Student: The target is a DUF4248 domain-containing protein from Bacteroidales: MRQTKCIIVHLTGKRKTLAFGSIAAIFHHLTPEQVGCGYDYLRRAGLSGGGTVVTKRAIIQQTTLLTAPRGAGDGADD

The starting binder is an antibody Fv: VH: QVQLVQSGAEVKKPGASVKVSCKAFGYTFTDHTIHWVRQAPGQGLEWVGWISPKDGATNYAQKFQGRVTMTRDTSISTAYMELSRLRSDDTAVYYCARADLETTALGIWGQGTMVTVSS VL: DIQMTQSPSSVSASVGDRVTIACRASESVDDDLNWYQQRPGKAPQLLIYAADNLESGVPSRFSGSGSGTDFTLTINSLQPEDFATYYCQQNTLLPYTFGGGTKLEIK

The two are predicted to dock like this:
Amino acid sequence: MRQTKCIIVHLTGKRKTLAFGSIAAIFHHLTPEQVGCGYDYLRRAGLSGGGTVVTKRAIIQQTTLLTAPRGAGDGADD
Amino acid sequence: QVQLVQSGAEVKKPGASVKVSCKAFGYTFTDHTIHWVRQAPGQGLEWVGWISPKDGATNYAQKFQGRVTMTRDTSISTAYMELSRLRSDDTAVYYCARADLETTALGIWGQGTMVTVSS
Amino acid sequence: DIQMTQSPSSVSASVGDRVTIACRASESVDDDLNWYQQRPGKAPQLLIYAADNLESGVPSRFSGSGSGTDFTLTINSLQPEDFATYYCQQNTLLPYTFGGGTKLEIK
């Protein structure tokens, strides 16, 4: 069973929350100034070990994206 | 005084490469990302990518992936943009710009480097 | 990518006039909208950041407004040095994208 990691970035000054598949994905969409730290810092910060990183601009946590098995959903909506 | 000074104009043939430099003055070079923005003659502004001088991390606009490389030399406070396999529609003025820490807006710009690609 | 649409593409005006330039984003950029002035032959200069904040040294005749998708730059009492091209730009997400520009010409 594949588990999909998810990194949550809450931009505190913006009250905005974004989800990313990797640290690299964060810096594909946001700059270090927007996040309040760089790629190398986050890579070494121990997010996969359950740590929370707090910067001047953001709160960053890794979690697991939970999904339902295909065919488990019964109500089709538009 | 905070300033970005770029290398001089370049004339290149299609298929060649160009490397533009952007030297920073008056601030701690590693504290700010450097963005590259180009402008074809008579046209608007187009974002090319950014580099973090602190750790060398980069991100490029999709249309430039595989053709652009951004580097820096922190010992001389200089950022570089190299564009390869040049074609005539790469003719443009190439600007470097420094992102502001608080706003992330591009508050300091170099004077621009004209790159002309012609056969 | 977030597309930025400016209107009008050009404006002809006289010294002393009031001019309004519009910028629309294809999706919300919150207040992450900047305005740049570019005089002929010069690099762009930041005028307004975060929709409505004047950059240091920018005259008070410039003002910005809007949030989300619809933004406006207003220049009150045009001066000779204001005849230039103006660009909006979003910096909420990469790639940063610019509007097509509005050229302000002397009538």

How does it sit on the target?

Tutor: All the structures and outcomes here are computed predictions, not measurements. Binder residues carry HC or LC, for heavy or light chain, and are numbered sequentially along each chain.

In the middle of the site, LC L94 lies against target H28 through T31, HC W50 covers target F27, T31 and P32, and HC T33 and HC T104 meet target E33. On one flank, LC D30, D31 and D32 form salt bridges with target K14 and K16. On another, HC D55 sits near the like charge of target D40.

Student: The first round is LC L94S. Is that predicted to bind more strongly or more weakly than our starting baseline?

Tutor: Much more weakly. The leucine, in CDR-L3, rests against target H28, H29, L30 and T31, with a backbone hydrogen bond to H29. The serine variant cannot be placed reliably, so blaming the lost nonpolar surface is only a guess.

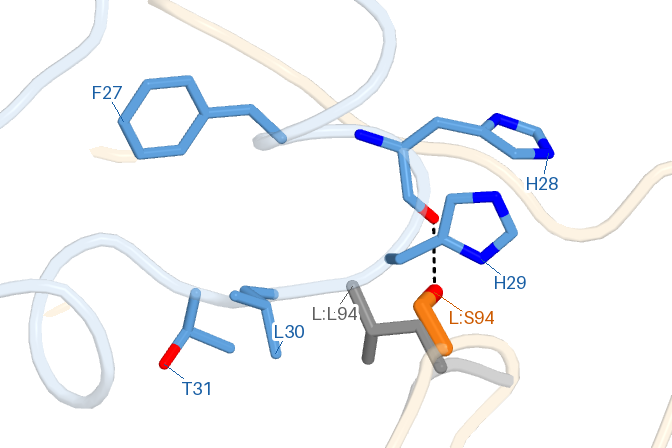
LC L94S beside target F27 through T31, with the old side chain gray, the new one orange and target residues blue. Here and below, any dashes link polar atoms that lie close in one sampled model; the discussion ignores those that don't recur across predictions.

Student: Does LC Y96W look favourable or unfavourable for binding?

Tutor: Favourable in the prediction, and it becomes the baseline. Tyrosine only grazes target T31 and Q34, whereas tryptophan settles against T31. Its larger ring probably fills that space better.

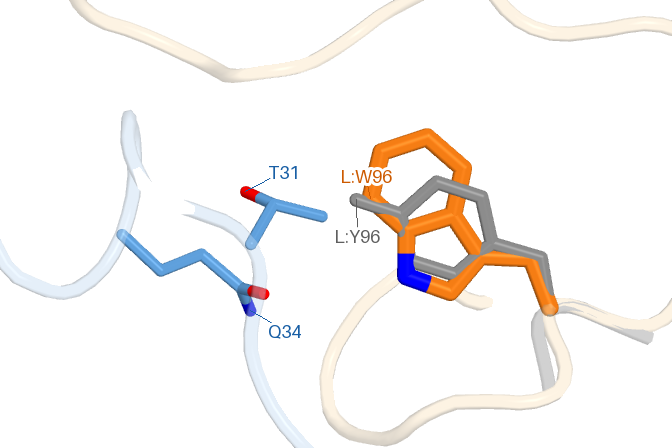
LC Y96W with target T31 and Q34.

Student: Is LC L94F an improvement over this new baseline?

Tutor: No, it's predicted to be a large step backward. Leucine's fit along target H28 through T31 gives way to an uncertain binding mode. A rigid aromatic ring may be too bulky so near the target's backbone.

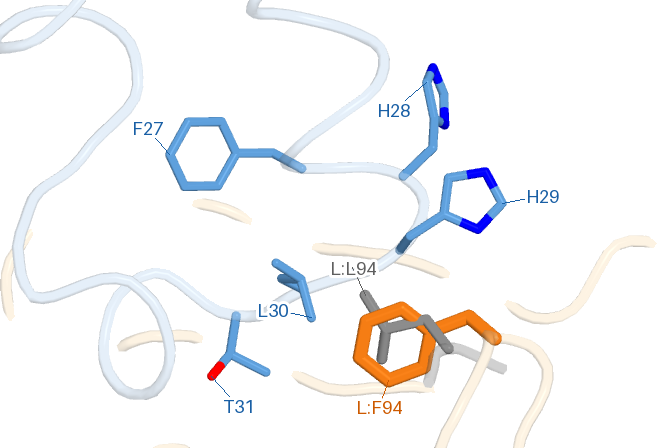
LC L94F with target F27 through T31.

Student: Quick check on HC E102D with LC T92Y: gain, loss, or wash?

Tutor: A predicted loss. Either acid at HC 102 forms a salt bridge with target R57. LC Y92 leans on target K16 and makes backbone hydrogen bonds to K16 and Q34, both already partners of the threonine, but LC D30 loses its salt bridge to K16. The ring may disturb that lysine, though this round cannot separate the two substitutions.

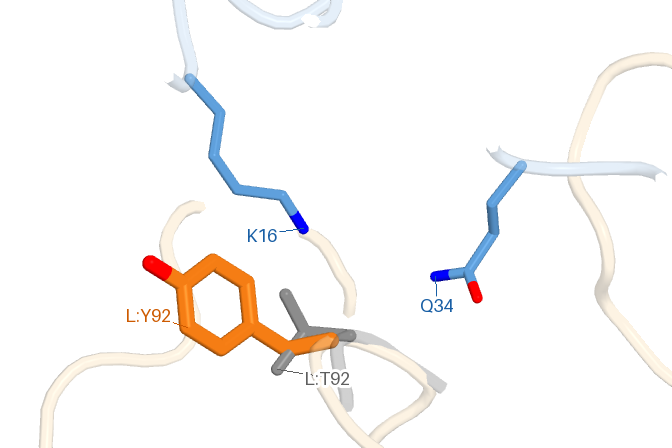
LC T92Y with target K16 and Q34.

Student: Is HC T104E with LC D32E expected to increase affinity?

Tutor: No, a large decrease is expected. In the baseline, HC T104 touches target E33 and Q34, and LC D32 pairs with target K14. The variant has no dependable structure to compare. A glutamate near target E33 might be repelled, or the longer LC acid might fit poorly.

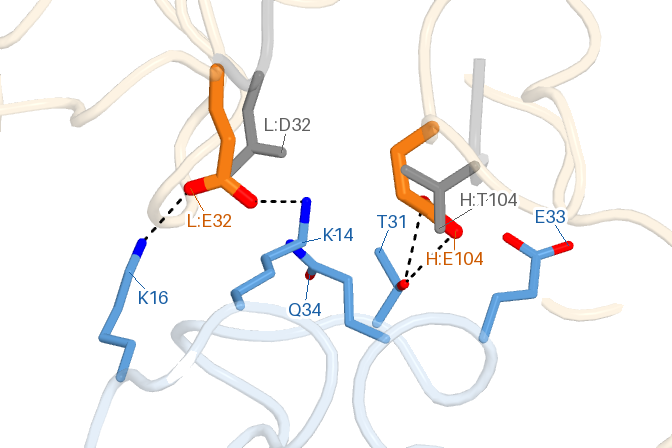
HC T104E and LC D32E with target K14, K16, E33 and Q34.

Student: Is binding gained or reduced with LC D31E?

Tutor: Neither; predicted binding is about unchanged, so the baseline stays. The aspartate's salt bridge to target K14 goes, and glutamate finds no lasting partner. That bridge seems dispensable, perhaps because LC D32 also pairs with the same lysine.

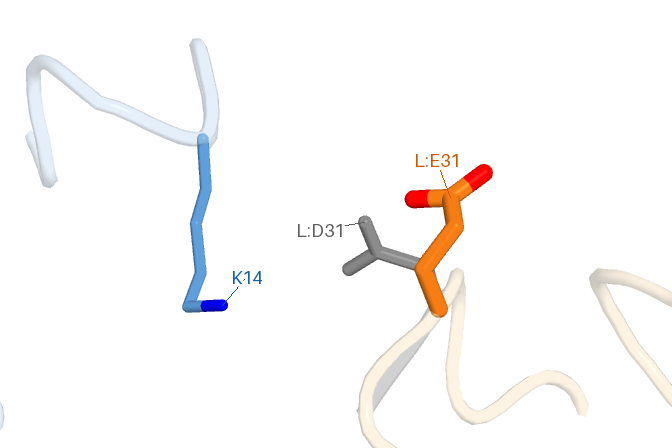
LC D31E with target K14.

Student: Which better describes HC D55F, a stronger binder than the baseline or a weaker one?

Tutor: A weaker one, as modelled. It removes the like charge beside target D40, but the ring hardly reaches that residue. HC N59 even gains a hydrogen bond to the backbone of target H28, so the contacts don't readily explain the loss.

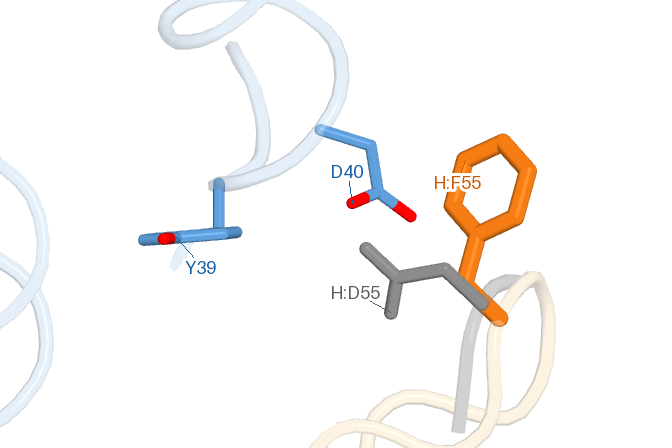
HC D55F with target Y39 and D40.

Student: Is LC L94I together with LC W96Y favourable or unfavourable?

Tutor: Strongly unfavourable, by prediction. Isoleucine keeps the contacts with target H28 and H29, including the backbone hydrogen bond, but loses L30 and T31. The restored tyrosine still touches target T31. Since it also undoes an earlier gain, we can't blame isoleucine alone.

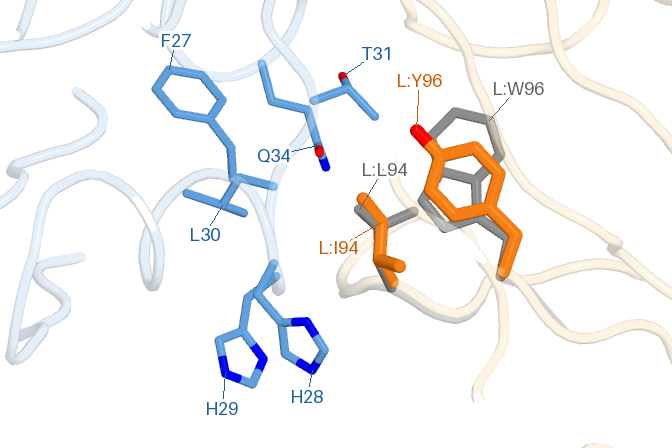
LC L94I and LC W96Y with target F27 through T31 and Q34.

Student: Does HC W50I improve on the baseline?

Tutor: No, it's predicted to be on par and isn't kept. Isoleucine holds on to target T31 but gives up P32, while HC N59 gains hydrogen bonds to the backbone of target F27 and H28. Those may offset the smaller contact surface.

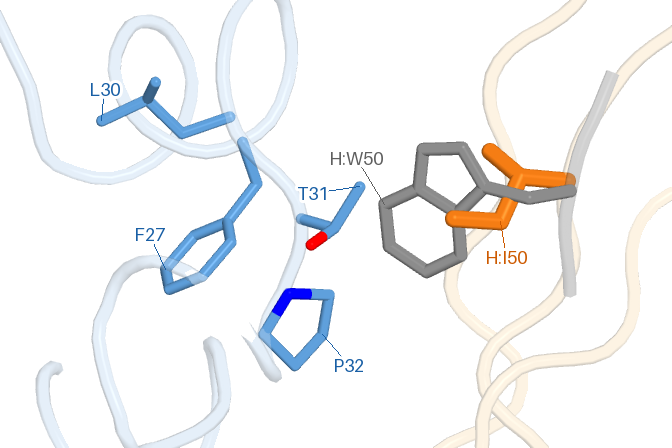
HC W50I with target F27, T31 and P32.

Student: Now LC L94S on the baseline carrying LC W96: gain, loss, or wash?

Tutor: A predicted gain, and it becomes the baseline. Of leucine's partners, serine keeps only target H29, backbone hydrogen bond included. Elsewhere, HC D55 gains a hydrogen bond to the backbone of target Y39, HC N59 shifts its bond to the backbone of target H28, and HC A99 meets target E33. HC E102 loses its salt bridge to target R57, and LC T92 its backbone bond to target Q34.

Only LC W96 distinguishes this from the first round's variant. Perhaps, with tryptophan supporting target T31, a small residue at LC 94 lets the interface resettle.

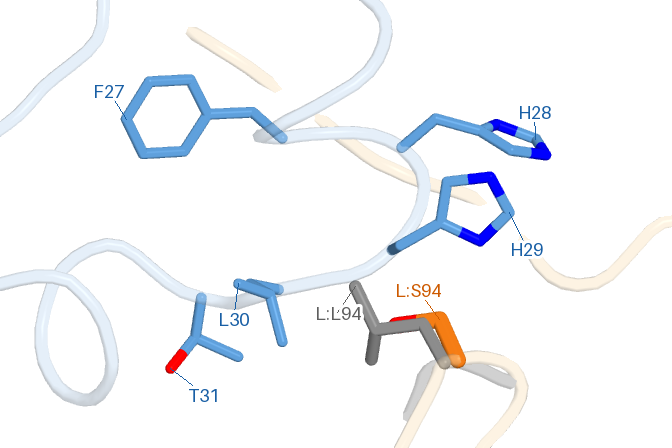
LC L94S with target F27 through T31.

Student: Should we expect HC E102D alone to raise affinity?

Tutor: No, little change is expected, and it isn't carried forward. In this baseline the glutamate has a salt bridge to target K56 and a backbone hydrogen bond to target R57. Aspartate keeps only the latter, suggesting the bridge adds little.

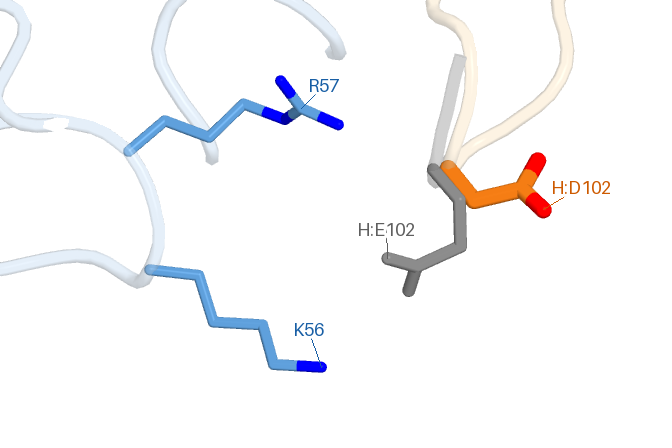
HC E102D with target K56 and R57.

Student: With HC W50S, is binding gained or reduced?

Tutor: Greatly reduced, in the prediction. Tryptophan covers target F27, T31 and P32, and with serine no trustworthy arrangement emerges. Since isoleucine is tolerated on the previous baseline, this position probably needs nonpolar bulk more than the ring itself.

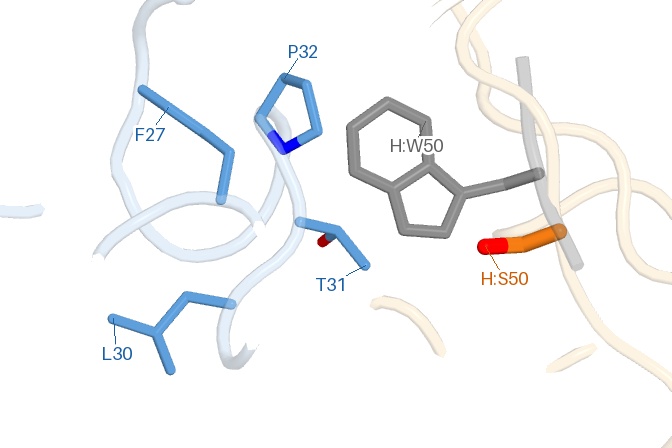
HC W50S with target F27, T31 and P32.

Student: Is HC L101Y an improvement?

Tutor: No, it's computed to be level with the baseline, which stays. Both residues hydrogen-bond to target R57 through their backbone, which needs no particular side chain. Tyrosine adds contact with target K56, to no evident benefit.

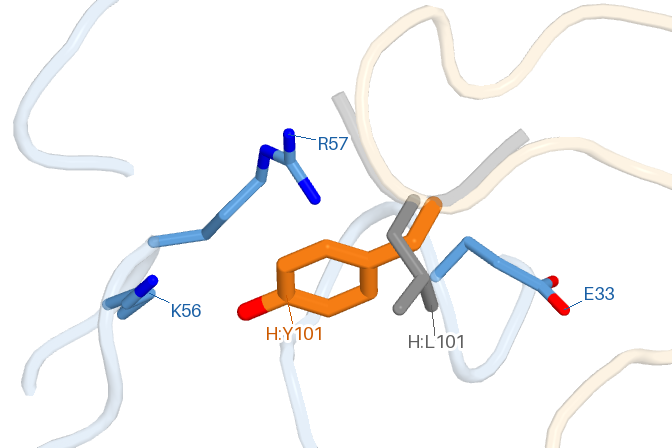
HC L101Y with target E33, K56 and R57.

Student: Does HC D55P with HC A57S make a stronger binder or a weaker one?

Tutor: A much weaker one is predicted. Proline loses the aspartate's hydrogen bonds to the backbone of target Y39 and D40, and serine loses alanine's faint touch on Y39. HC W50 also comes off target F27, and HC N59 no longer rests on target H28, as though CDR-H2 loosens more widely.

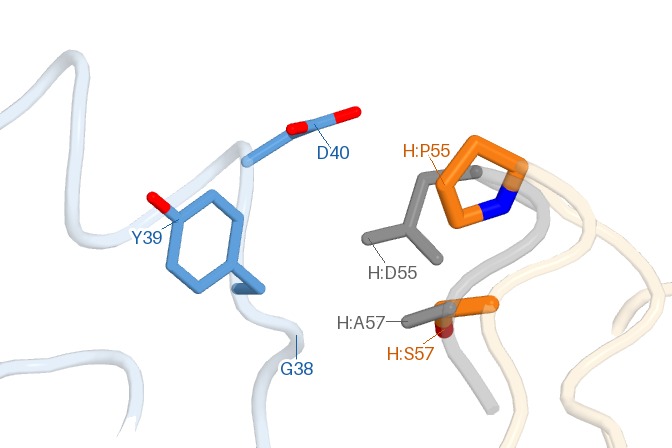
HC D55P and HC A57S with target G38, Y39 and D40.

Student: And HC D55P by itself, favourable or unfavourable?

Tutor: Unfavourable as modelled, though less so than the pair. The bonds to target Y39 and D40 again disappear, while HC N59 gains one to the backbone of target F27. Neither proline nor phenylalanine has a hydrogen-bonding side chain, which may be why both fare poorly here. The comparison also suggests HC A57S adds harm, at least alongside proline.

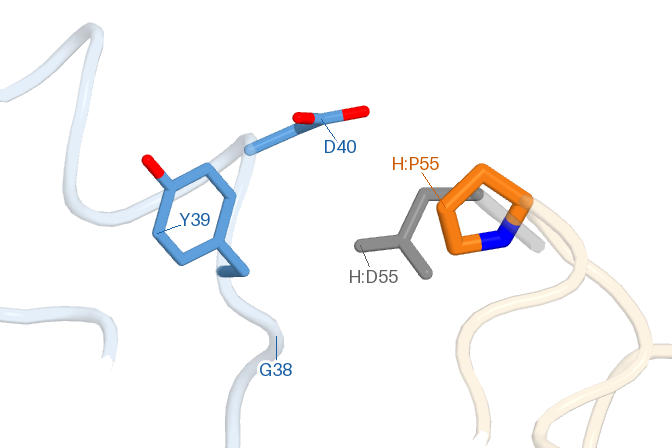
HC D55P with target G38, Y39 and D40.

Student: Would HC T104N be an improvement on the baseline?

Tutor: No, the prediction is a long step backward. Threonine lies against target E33, Q34 and R57, and asparagine keeps only E33 and Q34. Yet HC E102 regains its salt bridge to target R57, and LC T92 its backbone bond to target Q34. Threonine's compact shape may matter, but the contacts don't explain so large a drop.

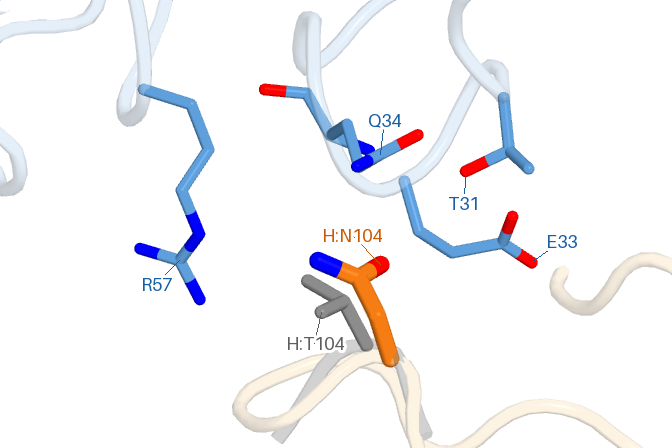
HC T104N with target E33, Q34 and R57.

Student: HC A57W with HC A105T: gain, loss, or wash?

Tutor: A computed gain, and both enter the baseline. Where alanine just brushes target Y39, tryptophan nestles against target A24, F27 and Y39 and hydrogen-bonds to the backbone of F27. A broad ring with an NH group suits such a patch. HC 105 makes no persistent target contact either way, so tryptophan is the likelier cause, though no variant isolates it.

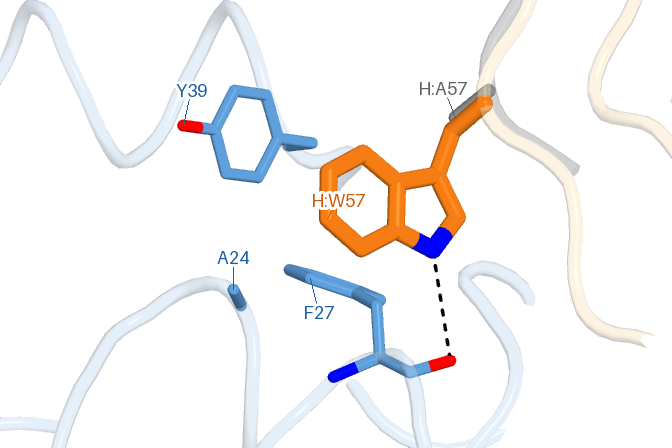
HC A57W with target A24, F27 and Y39.

Student: Is binding gained or reduced with LC D30S?

Tutor: Neither; it's predicted to stay about the same, and the aspartate remains. Serine gives up the salt bridge to target K16, but LC D32 picks one up. The neighbouring acids seem able to cover for each other.

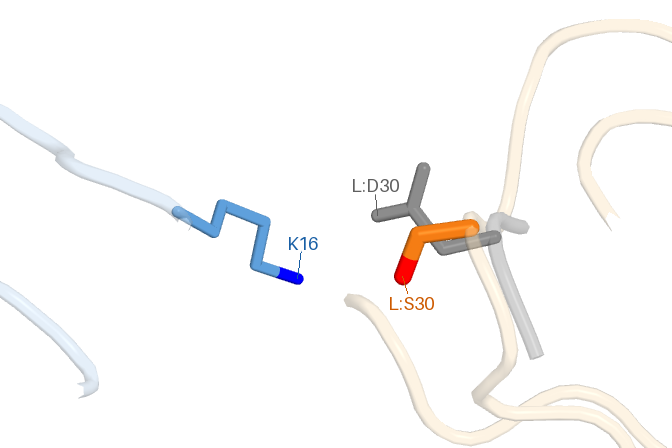
LC D30S with target K16.

Student: Which design comes out best overall?

Tutor: The one carrying HC A57W, HC A105T, LC L94S and LC Y96W. It is predicted to bind far better than the start, with a confidently modelled interface: VH: QVQLVQSGAEVKKPGASVKVSCKAFGYTFTDHTIHWVRQAPGQGLEWVGWISPKDGWTNYAQKFQGRVTMTRDTSISTAYMELSRLRSDDTAVYYCARADLETTTLGIWGQGTMVTVSS VL: DIQMTQSPSSVSASVGDRVTIACRASESVDDDLNWYQQRPGKAPQLLIYAADNLESGVPSRFSGSGSGTDFTLTINSLQPEDFATYYCQQNTLSPWTFGGGTKLEIK

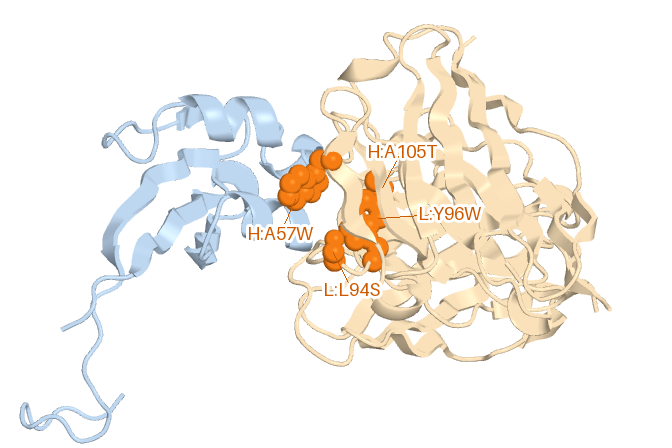
The whole final complex, with the target pale blue, the binder pale orange and the side chains that differ from the start as orange spheres.

Student: So what does this target want from a binder?

Tutor: The predictions favour large nonpolar side chains over target A24, F27, T31, P32 and Y39. Tryptophans at HC 50, HC 57 and LC 96 supply them, although isoleucine is tolerated at HC 50 in one background, and HC W57 is only seen together with HC T105. At LC 94, against target H29, they favour serine when LC W96 is present, but leucine over serine with LC Y96.

Around that core, they favour aspartate at HC 55, bonding to the backbone of target Y39 and D40 despite the nearby like charge, and threonine at HC 104, against target E33, Q34 and R57. HC T33, HC N59 and LC N91 add hydrogen bonds, though no round varies them. The CDR-L1 acids complement target K14 and K16, yet either LC D30 or LC D31 can lose its salt bridge with little predicted effect.

The predictions argue against serine at HC 50, phenylalanine at LC 94, proline or phenylalanine at HC 55, and asparagine at HC 104. They also favour revisiting a rejected substitution once a neighbouring residue has changed.